# Minibinder design against Oxymonadida transcription factor Pcc1

Target, Pcc1 from Oxymonadida (possibly a single domain): MEITCDISVDTKNNEDAVILQRALSVDPDLFPQQSSRLLTTNNNQLLIHFRAISAKNLRVNVSGFMDLLALSLQALALADKMQ

Starting minibinder: NSSSSSSLLALLAIIEKVVFILLIIIEKGEEMTEEEIEEMIEEEIEEEEEVEIEVEKDEEDGKIIIVIKLGDIGAKIELRKGKKRVITVQAIPN

Modelled complex:
């Protein structure tokens, strides 16, 4: 069974979408071979495509990614305030 | 704007909770209405007064679509369960 999850995050501006994509540009070969993800930006959107062999596998990968995304955003927000 | 990063963090937390709920629904194979799914999501979301949730199901394609709006930002989540036709065709038993 194959499950896909497409997430489109609508930011206020293109800069935020690009910043998130850049902060999360992790080499795909660092992830297990059981799932895949693809990140792209389109104007004011960050597009994330997940594919996995099971719901449990997908949940673990999506949860880990979203945690990383939140941490990256917190780090970028802190750096932005210091400028 | 300094507050835009805070709103985005809140949105990301909501997205994670929604995806978790959707994957539980798919794993159980339960037939839930759009209204029931919306209620489950609203129970899991913390006290965010400005969050709007819209649920759409397409049972023919096995898709669930969630639209999240938080002020002037938002997200769209599309979860789809794949078909097992390749396995049924017995293309590669070994």
């Amino acid at each position: 069974m194959e499950i896909t999850c497409d997430i489109s995050v609508d930011t206020k501006n293109n800069e935020d979408a690009v910043i998130l994509q850049r902060a999360l540009s992790v080499d795909p070969d660092l992830f297990p071979q059981q799932s895949s993800r693809l990140l792209t930006t389109n104007n004011n959107q960050l597009l994330i495509h997940f594919r996995a062999i099971s719901a449990k596998n997908l949940r673990v990968n999506v949860s880990g990614f979203m945690d990383l995304l939140a941490l990256s955003l917190q780090a970028l927000a802190l750096a932005d305030k210091m400028q | 704007n300094s507050s835009s990063s805070s709103s985005l963090l809140a949105l990301l937390a909501i997205i994670e909770k929604v995806v978790f709920i959707l994957l539980i629904i798919i794993e159980k194979g339960e037939e839930m209405t759009e209204e029931e799914i919306e209620e489950m999501i609203e129970e899991e979301i913390e006290e965010e007064e400005e969050v709007e949730i819209e649920v759409e199901k397409d049972e023919e394609d096995g898709k669930i679509i969630i639209v999240i709006k938080l002020g002037d930002i938002g997200a769209k989540i599309e979860l789809r369960k794949g078909k097992k036709r390749v396995i049924t065709v017995q293309a590669i038993p070994n």

All structures and binding effects described here were computed, and none was measured.

## Round 1: E16S

Glu16, in the binder's first helix, hydrogen-bonded to target Ser63, touched Met66 and sat near the like-charged Asp67. The short version for E16S: likely worse binding. Serine kept the Met66 contact but lost the hydrogen bond, which probably outweighed both the relief from repulsion and a new salt bridge between binder Glu27 and target Arg59.

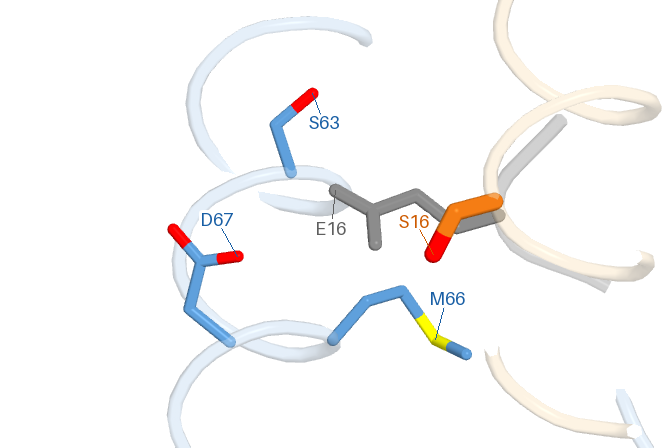
E16S with target Ser63, Met66 and Asp67, showing the old side chain in gray, the new one in orange and target residues in blue. These views use one predicted model apiece and draw its polar contacts as dashes; some don't hold up in repeat predictions, and the text doesn't count them.

## Round 2: A75M and K76I

In the binder's third strand, Ala75 grazed target Ser8, Val9 and Asp10, while Lys76 paired its backbone with Ser8. Next to the starting design, the A75M/K76I variant was predicted to bind far worse. It could not be placed reliably on the target. Methionine may have crowded the strand pairing, but neither swap was tested alone.

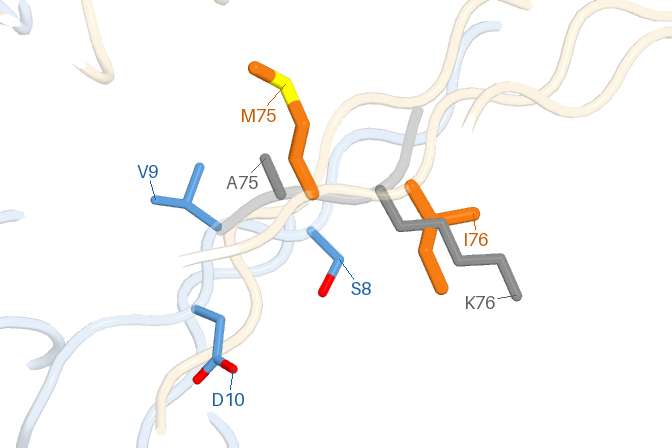
A75M and K76I laid onto the earlier design's pose, with target Ser8, Val9 and Asp10.

## Round 3: L9M

Binder Leu9, in the first helix, lay against target Ala70, Leu73 and Gln74. The model said L9M left the interface essentially intact. Methionine reached the same residues, suggesting that either flexible, nonpolar side chain could cover this patch.

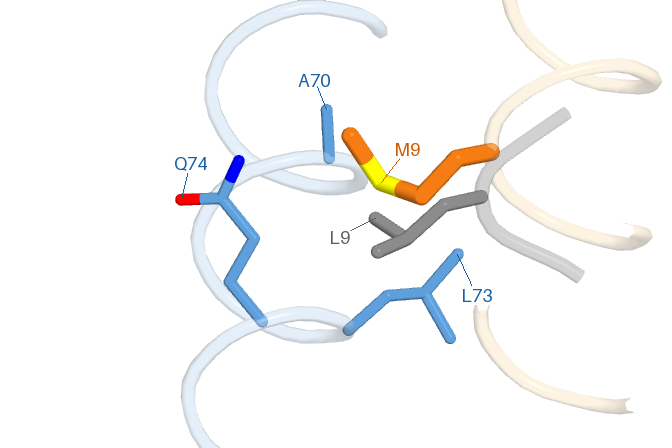
L9M with target Ala70, Leu73 and Gln74.

## Round 4: E16R

This swap reversed the charge of binder Glu16, the hydrogen-bond partner of target Ser63 and a neighbor of Asp67. E16R was flagged as probably looser than the best design so far. Arginine formed a salt bridge with Asp67, but the Ser63 bond disappeared and the pose shifted. Binder Arg85 and Ile87 engaged the target strand, while Ile15, Val19 and Gly74 lost contacts with target Ile7, Val62 and Asp10, respectively. The salt bridge apparently could not pay for that rearrangement.

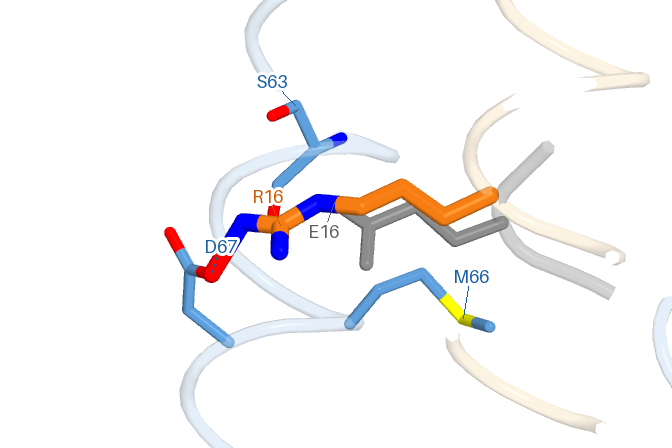
E16R with target Ser63, Met66 and Asp67.

## Round 5: K76E

Binder Lys76 met target Ser8 backbone to backbone. For K76E, the short version was likely no change in binding. Glutamate preserved the pairing, which presumably depended little on side-chain charge.

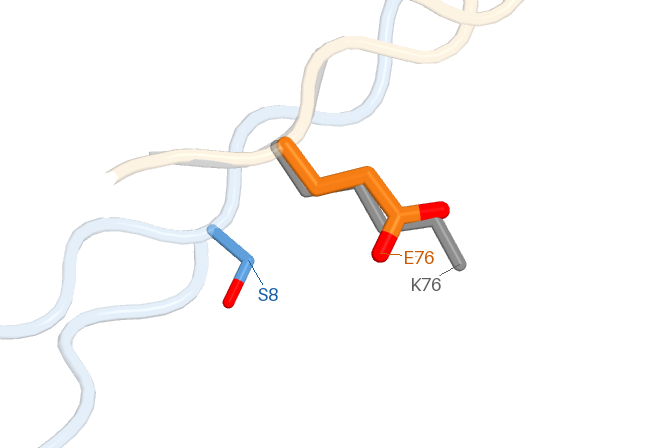
K76E with target Ser8.

## Round 6: E78D

Glu78, in the binder's third strand, paired its backbone with target Asp6 despite their matching charges. Next to the starting design, the E78D variant was predicted to bind better, and it was carried forward. Both the pairing and the charge conflict remained. Further along, binder Ile73 gained contact with target Asp10, and the Gly74 and Lys76 backbones added hydrogen bonds to Asp10 and Ser8. The shorter side chain may have let the strands settle together.

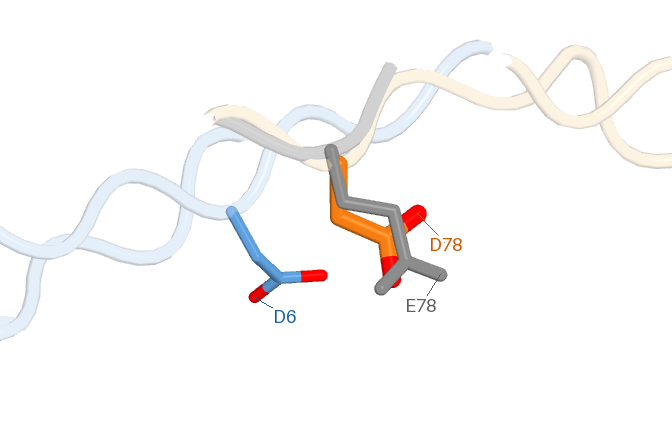
E78D with target Asp6.

## Round 7: I73N and D78E

Binder Ile73 rested against target Asp10, and Asp78, which here returned to glutamate, paired with Asp6. The model said I73N with D78E weakened the interface. Asparagine only brushed Asp10, and binder Lys76 lost its added bond to target Ser8. Undoing the previous gain could account for this, so the effect of I73N remained unclear.

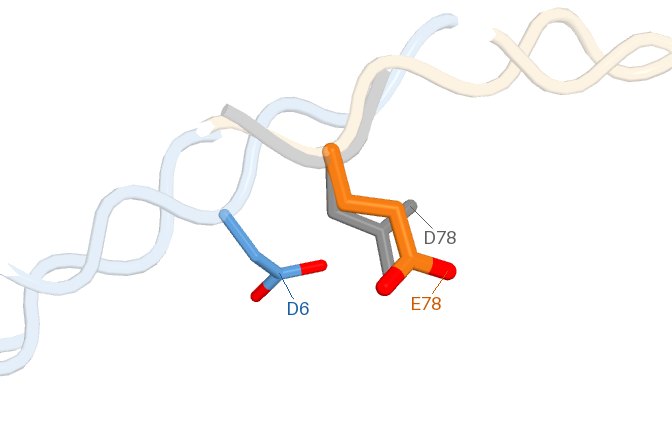
D78E with target Asp6.

## Round 8: L8Q

Leu8, early in the binder's first helix, touched target Leu73. L8Q was flagged as probably tighter than the best design so far, and it was kept alongside E78D. Glutamine still touched Leu73, while binder Leu9 no longer did. These contacts did not explain the gain, though a neutral polar group may suit a partly exposed position.

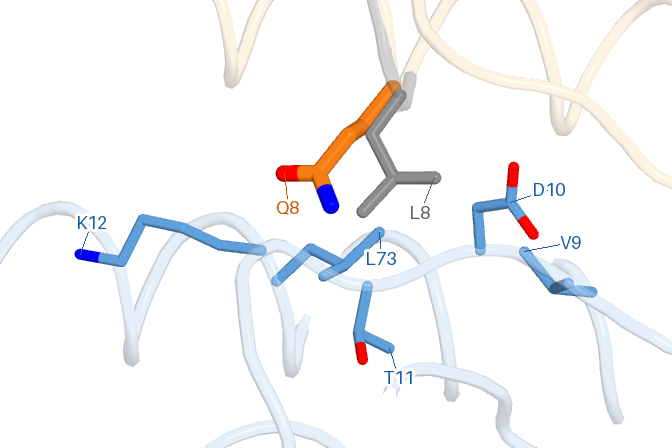
L8Q with target Val9, Asp10, Thr11, Lys12 and Leu73.

## Round 9: L11A

Binder Leu11, on the same helix, made only glancing contact with target Val9. The short version for L11A: likely much worse binding. Alanine had no lasting target contact. Binder Glu16 gained contact with target Met66, but Ile15 lost Ile7 and Gly74 lost a hydrogen bond to Asp10. The leucine may have been bracing neighbors that did touch the target.

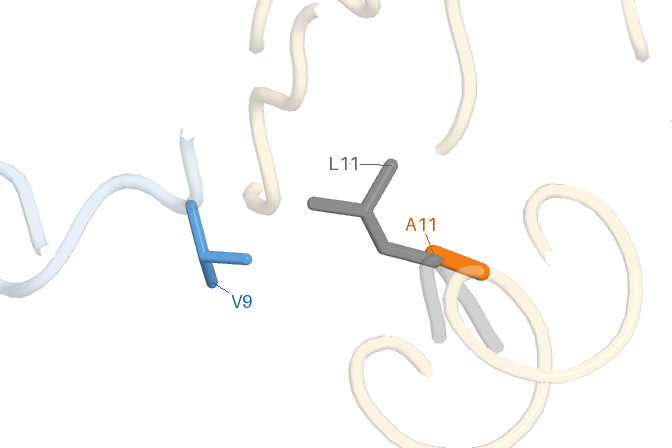
L11A with target Val9.

## Round 10: K81I

Lys81, at the end of the binder's third strand, leaned on target Met1. Next to the best design so far, the K81I variant was expected to bind about equally well. Isoleucine retained that contact, suggesting that the positive charge was dispensable. The close approach of binder Asp78 to target Asp6's charge also disappeared, without evident benefit.

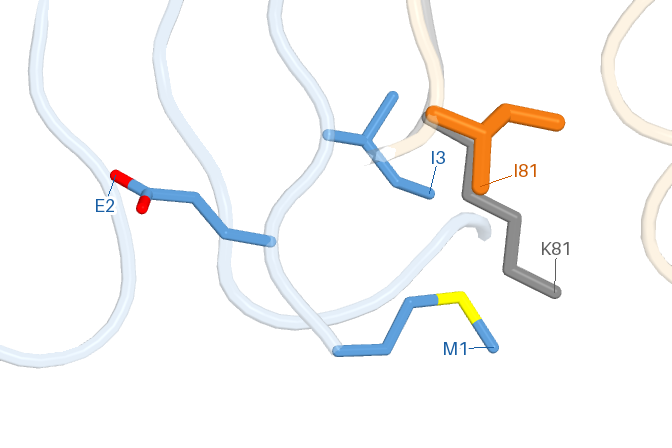
K81I with target Met1, Glu2 and Ile3.

## Round 11: F20L

Binder Phe20, in the first helix, lay against target Arg59. According to the model, F20L left the interface about as strong. Leucine made the same contact, so an aromatic ring seemed unnecessary here.

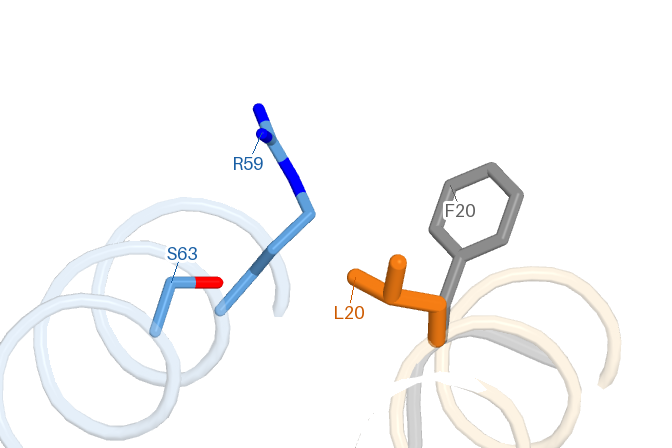
F20L with target Arg59 and Ser63.

## Round 12: I73Y

Binder Ile73 sat against target Asp10 at one end of the strand pairing. I73Y came out as probably indistinguishable from the best design so far. Tyrosine also touched Asp10, apparently finding room for its ring but nothing more to grip.

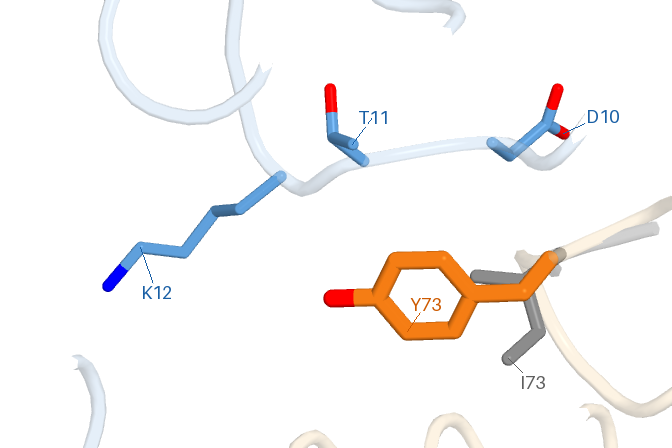
I73Y with target Asp10, Thr11 and Lys12.

## Round 13: K76Q

The backbone of binder Lys76 was hydrogen-bonded to target Ser8. In short, K76Q likely made no difference to binding. Glutamine kept the same bonds, consistent with K76E and with a position that works through its backbone.

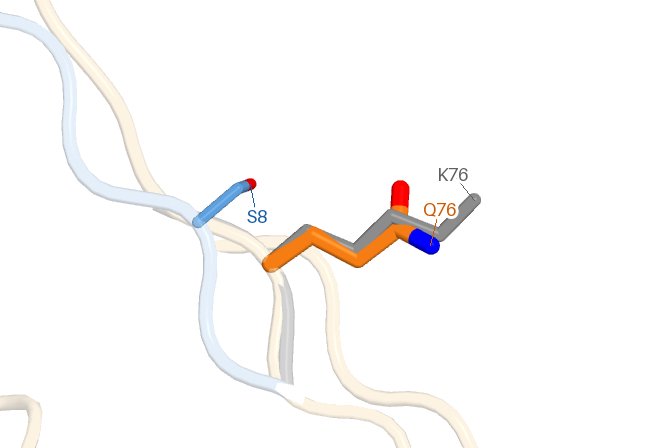
K76Q with target Ser8.

## Round 14: E16Q and L23F

Binder Glu16 hydrogen-bonded to target Ser63, and Leu23, further along the helix, nestled against Ala55, Leu58 and Arg59. Compared with the best design so far, the E16Q/L23F variant was predicted to bind far worse. Glutamine bonded to Asp67 instead of Ser63, and phenylalanine traded Ala55 for Val62. Binder Ile15 and Phe20 lost target Ile7 and Arg59, although Glu27 gained a salt bridge to Arg59. Either swap, or both, could have unseated the helix.

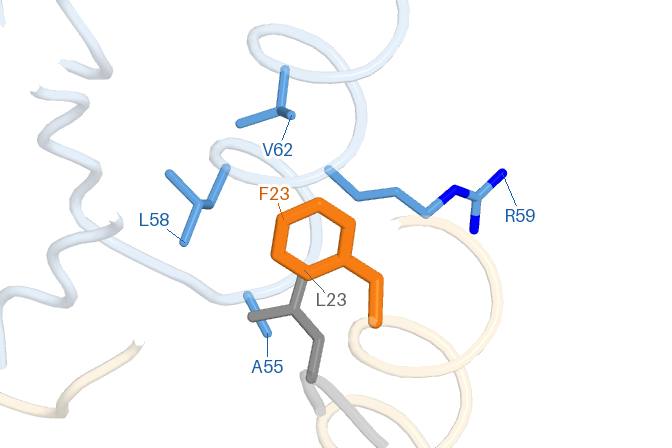
L23F with target Ala55, Leu58, Arg59 and Val62.

## Round 15: Q8K

Binder Gln8 touched target Leu73. The model said Q8K greatly weakened the interface. Lysine still touched Leu73, so the contacts left the drop unexplained. Repulsion from nearby target Lys12 was one possibility, which would fit the neutral leucine and glutamine both faring better.

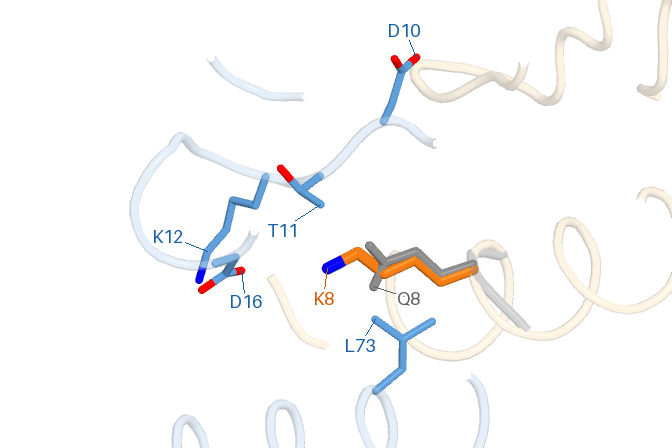
Q8K with target Asp10, Thr11, Lys12, Asp16 and Leu73.

## Round 16: E16S and G74W

Binder Glu16 bonded to target Ser63, while Gly74, in the third strand, made backbone hydrogen bonds with Asp10. The E16S/G74W pair was flagged as probably far looser than the best design so far. No trustworthy binding position emerged. E16S alone had been less damaging on the starting design, hinting that tryptophan added a clash where glycine had allowed a close approach.

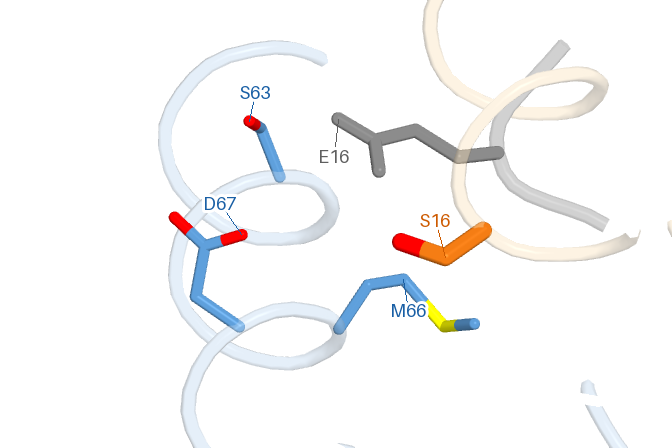
E16S with target Ser63, Met66 and Asp67.

## Round 17: R80Y

Binder Arg80 paired its backbone with target Thr4 in the third strand. The short version for R80Y: likely worse binding. The pairing survived and binder Lys81 gained contact with target Ile3, but binder Lys84 came close to target Arg51. That repulsion may have contributed to the loss.

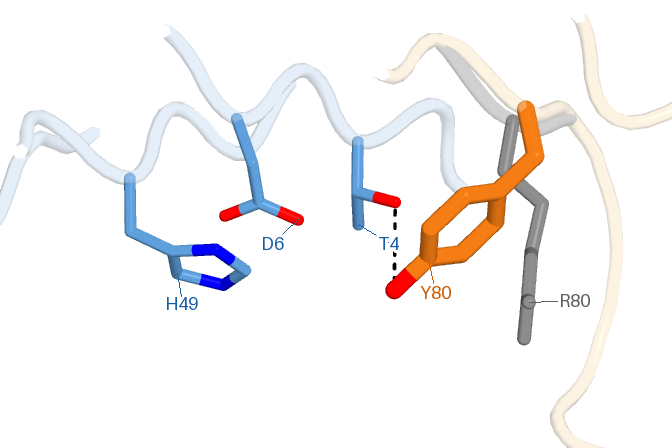
R80Y with target Thr4, Asp6 and His49.

## Round 18: F20N and G82H

Binder Phe20 rested on target Arg59, and Gly82, in the loop after the third strand, paired its backbone with Glu2. Next to the best design so far, the F20N/G82H variant was predicted to bind better, and both swaps were kept. Asparagine only skimmed Arg59, while histidine preserved the pairing and added contact with Glu2 and Thr4. That extra surface was a plausible cause, but neither swap was isolated.

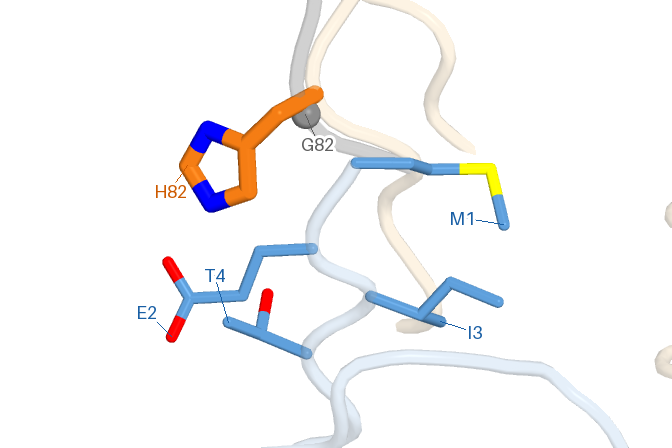
G82H with target Met1, Glu2, Ile3 and Thr4.

## Round 19: E46K

Glu46, in a binder loop, had no persistent contact with the target. The model said E46K left the interface essentially unchanged. Lysine also stayed clear, probably too far away for its charge to matter.

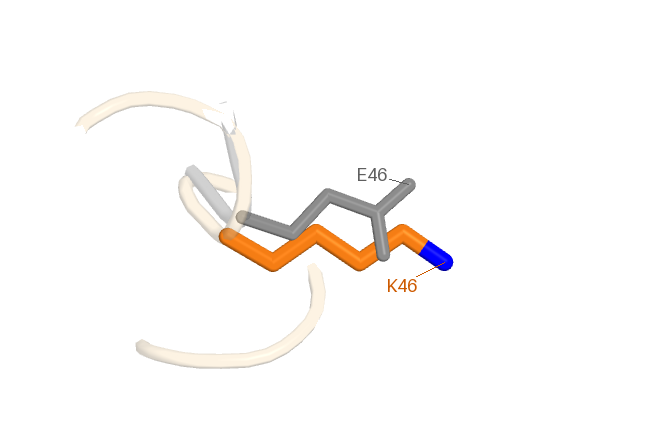
E46K, with no target residue close enough to be drawn.

## The final design

The best design overall came from round 18 and carried L8Q, F20N, E78D and G82H. It was predicted to bind far better than the start, with a confidently modelled interface.

Final sequence: NSSSSSSQLALLAIIEKVVNILLIIIEKGEEMTEEEIEEMIEEEIEEEEEVEIEVEKDEEDGKIIIVIKLGDIGAKIDLRKHKKRVITVQAIPN

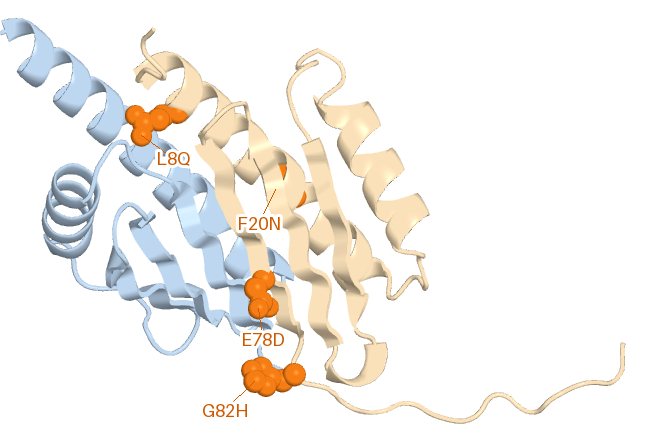
The final complex, with the target pale blue, the binder pale orange and side chains that differ from the start as orange spheres.

## What Pcc1 wants from a binder

The predictions favored a strand and a helix working together. Binder residues 74, 76, 78, 80 and 82 paired their backbones with target Asp10, Ser8, Asp6, Thr4 and Glu2, while nonpolar Ile77 and Leu79 covered target Ile7, Ile3 and Cys5. Aspartate was preferred to glutamate at 78, and arginine to tyrosine at 80. Histidine at 82 was favored together with asparagine at 20. Positions 73, 76 and 81 each tolerated some change.

On the binder's helix, the favored designs kept nonpolar side chains at 9, 12, 15, 19 and 23, mostly facing the target helix from Ala55 to Gln74, with a supporting leucine at 11. Neutral glutamine did best at 8. Glutamate at 16, bonded to target Ser63, beat every replacement tried despite nearby Asp67.

The predictions argued against lysine at binder position 8, alanine at 11 and giving up the bond to target Ser63. Added bulk at binder positions 23, 74 and 75 also looked risky, although each was tested only alongside another swap.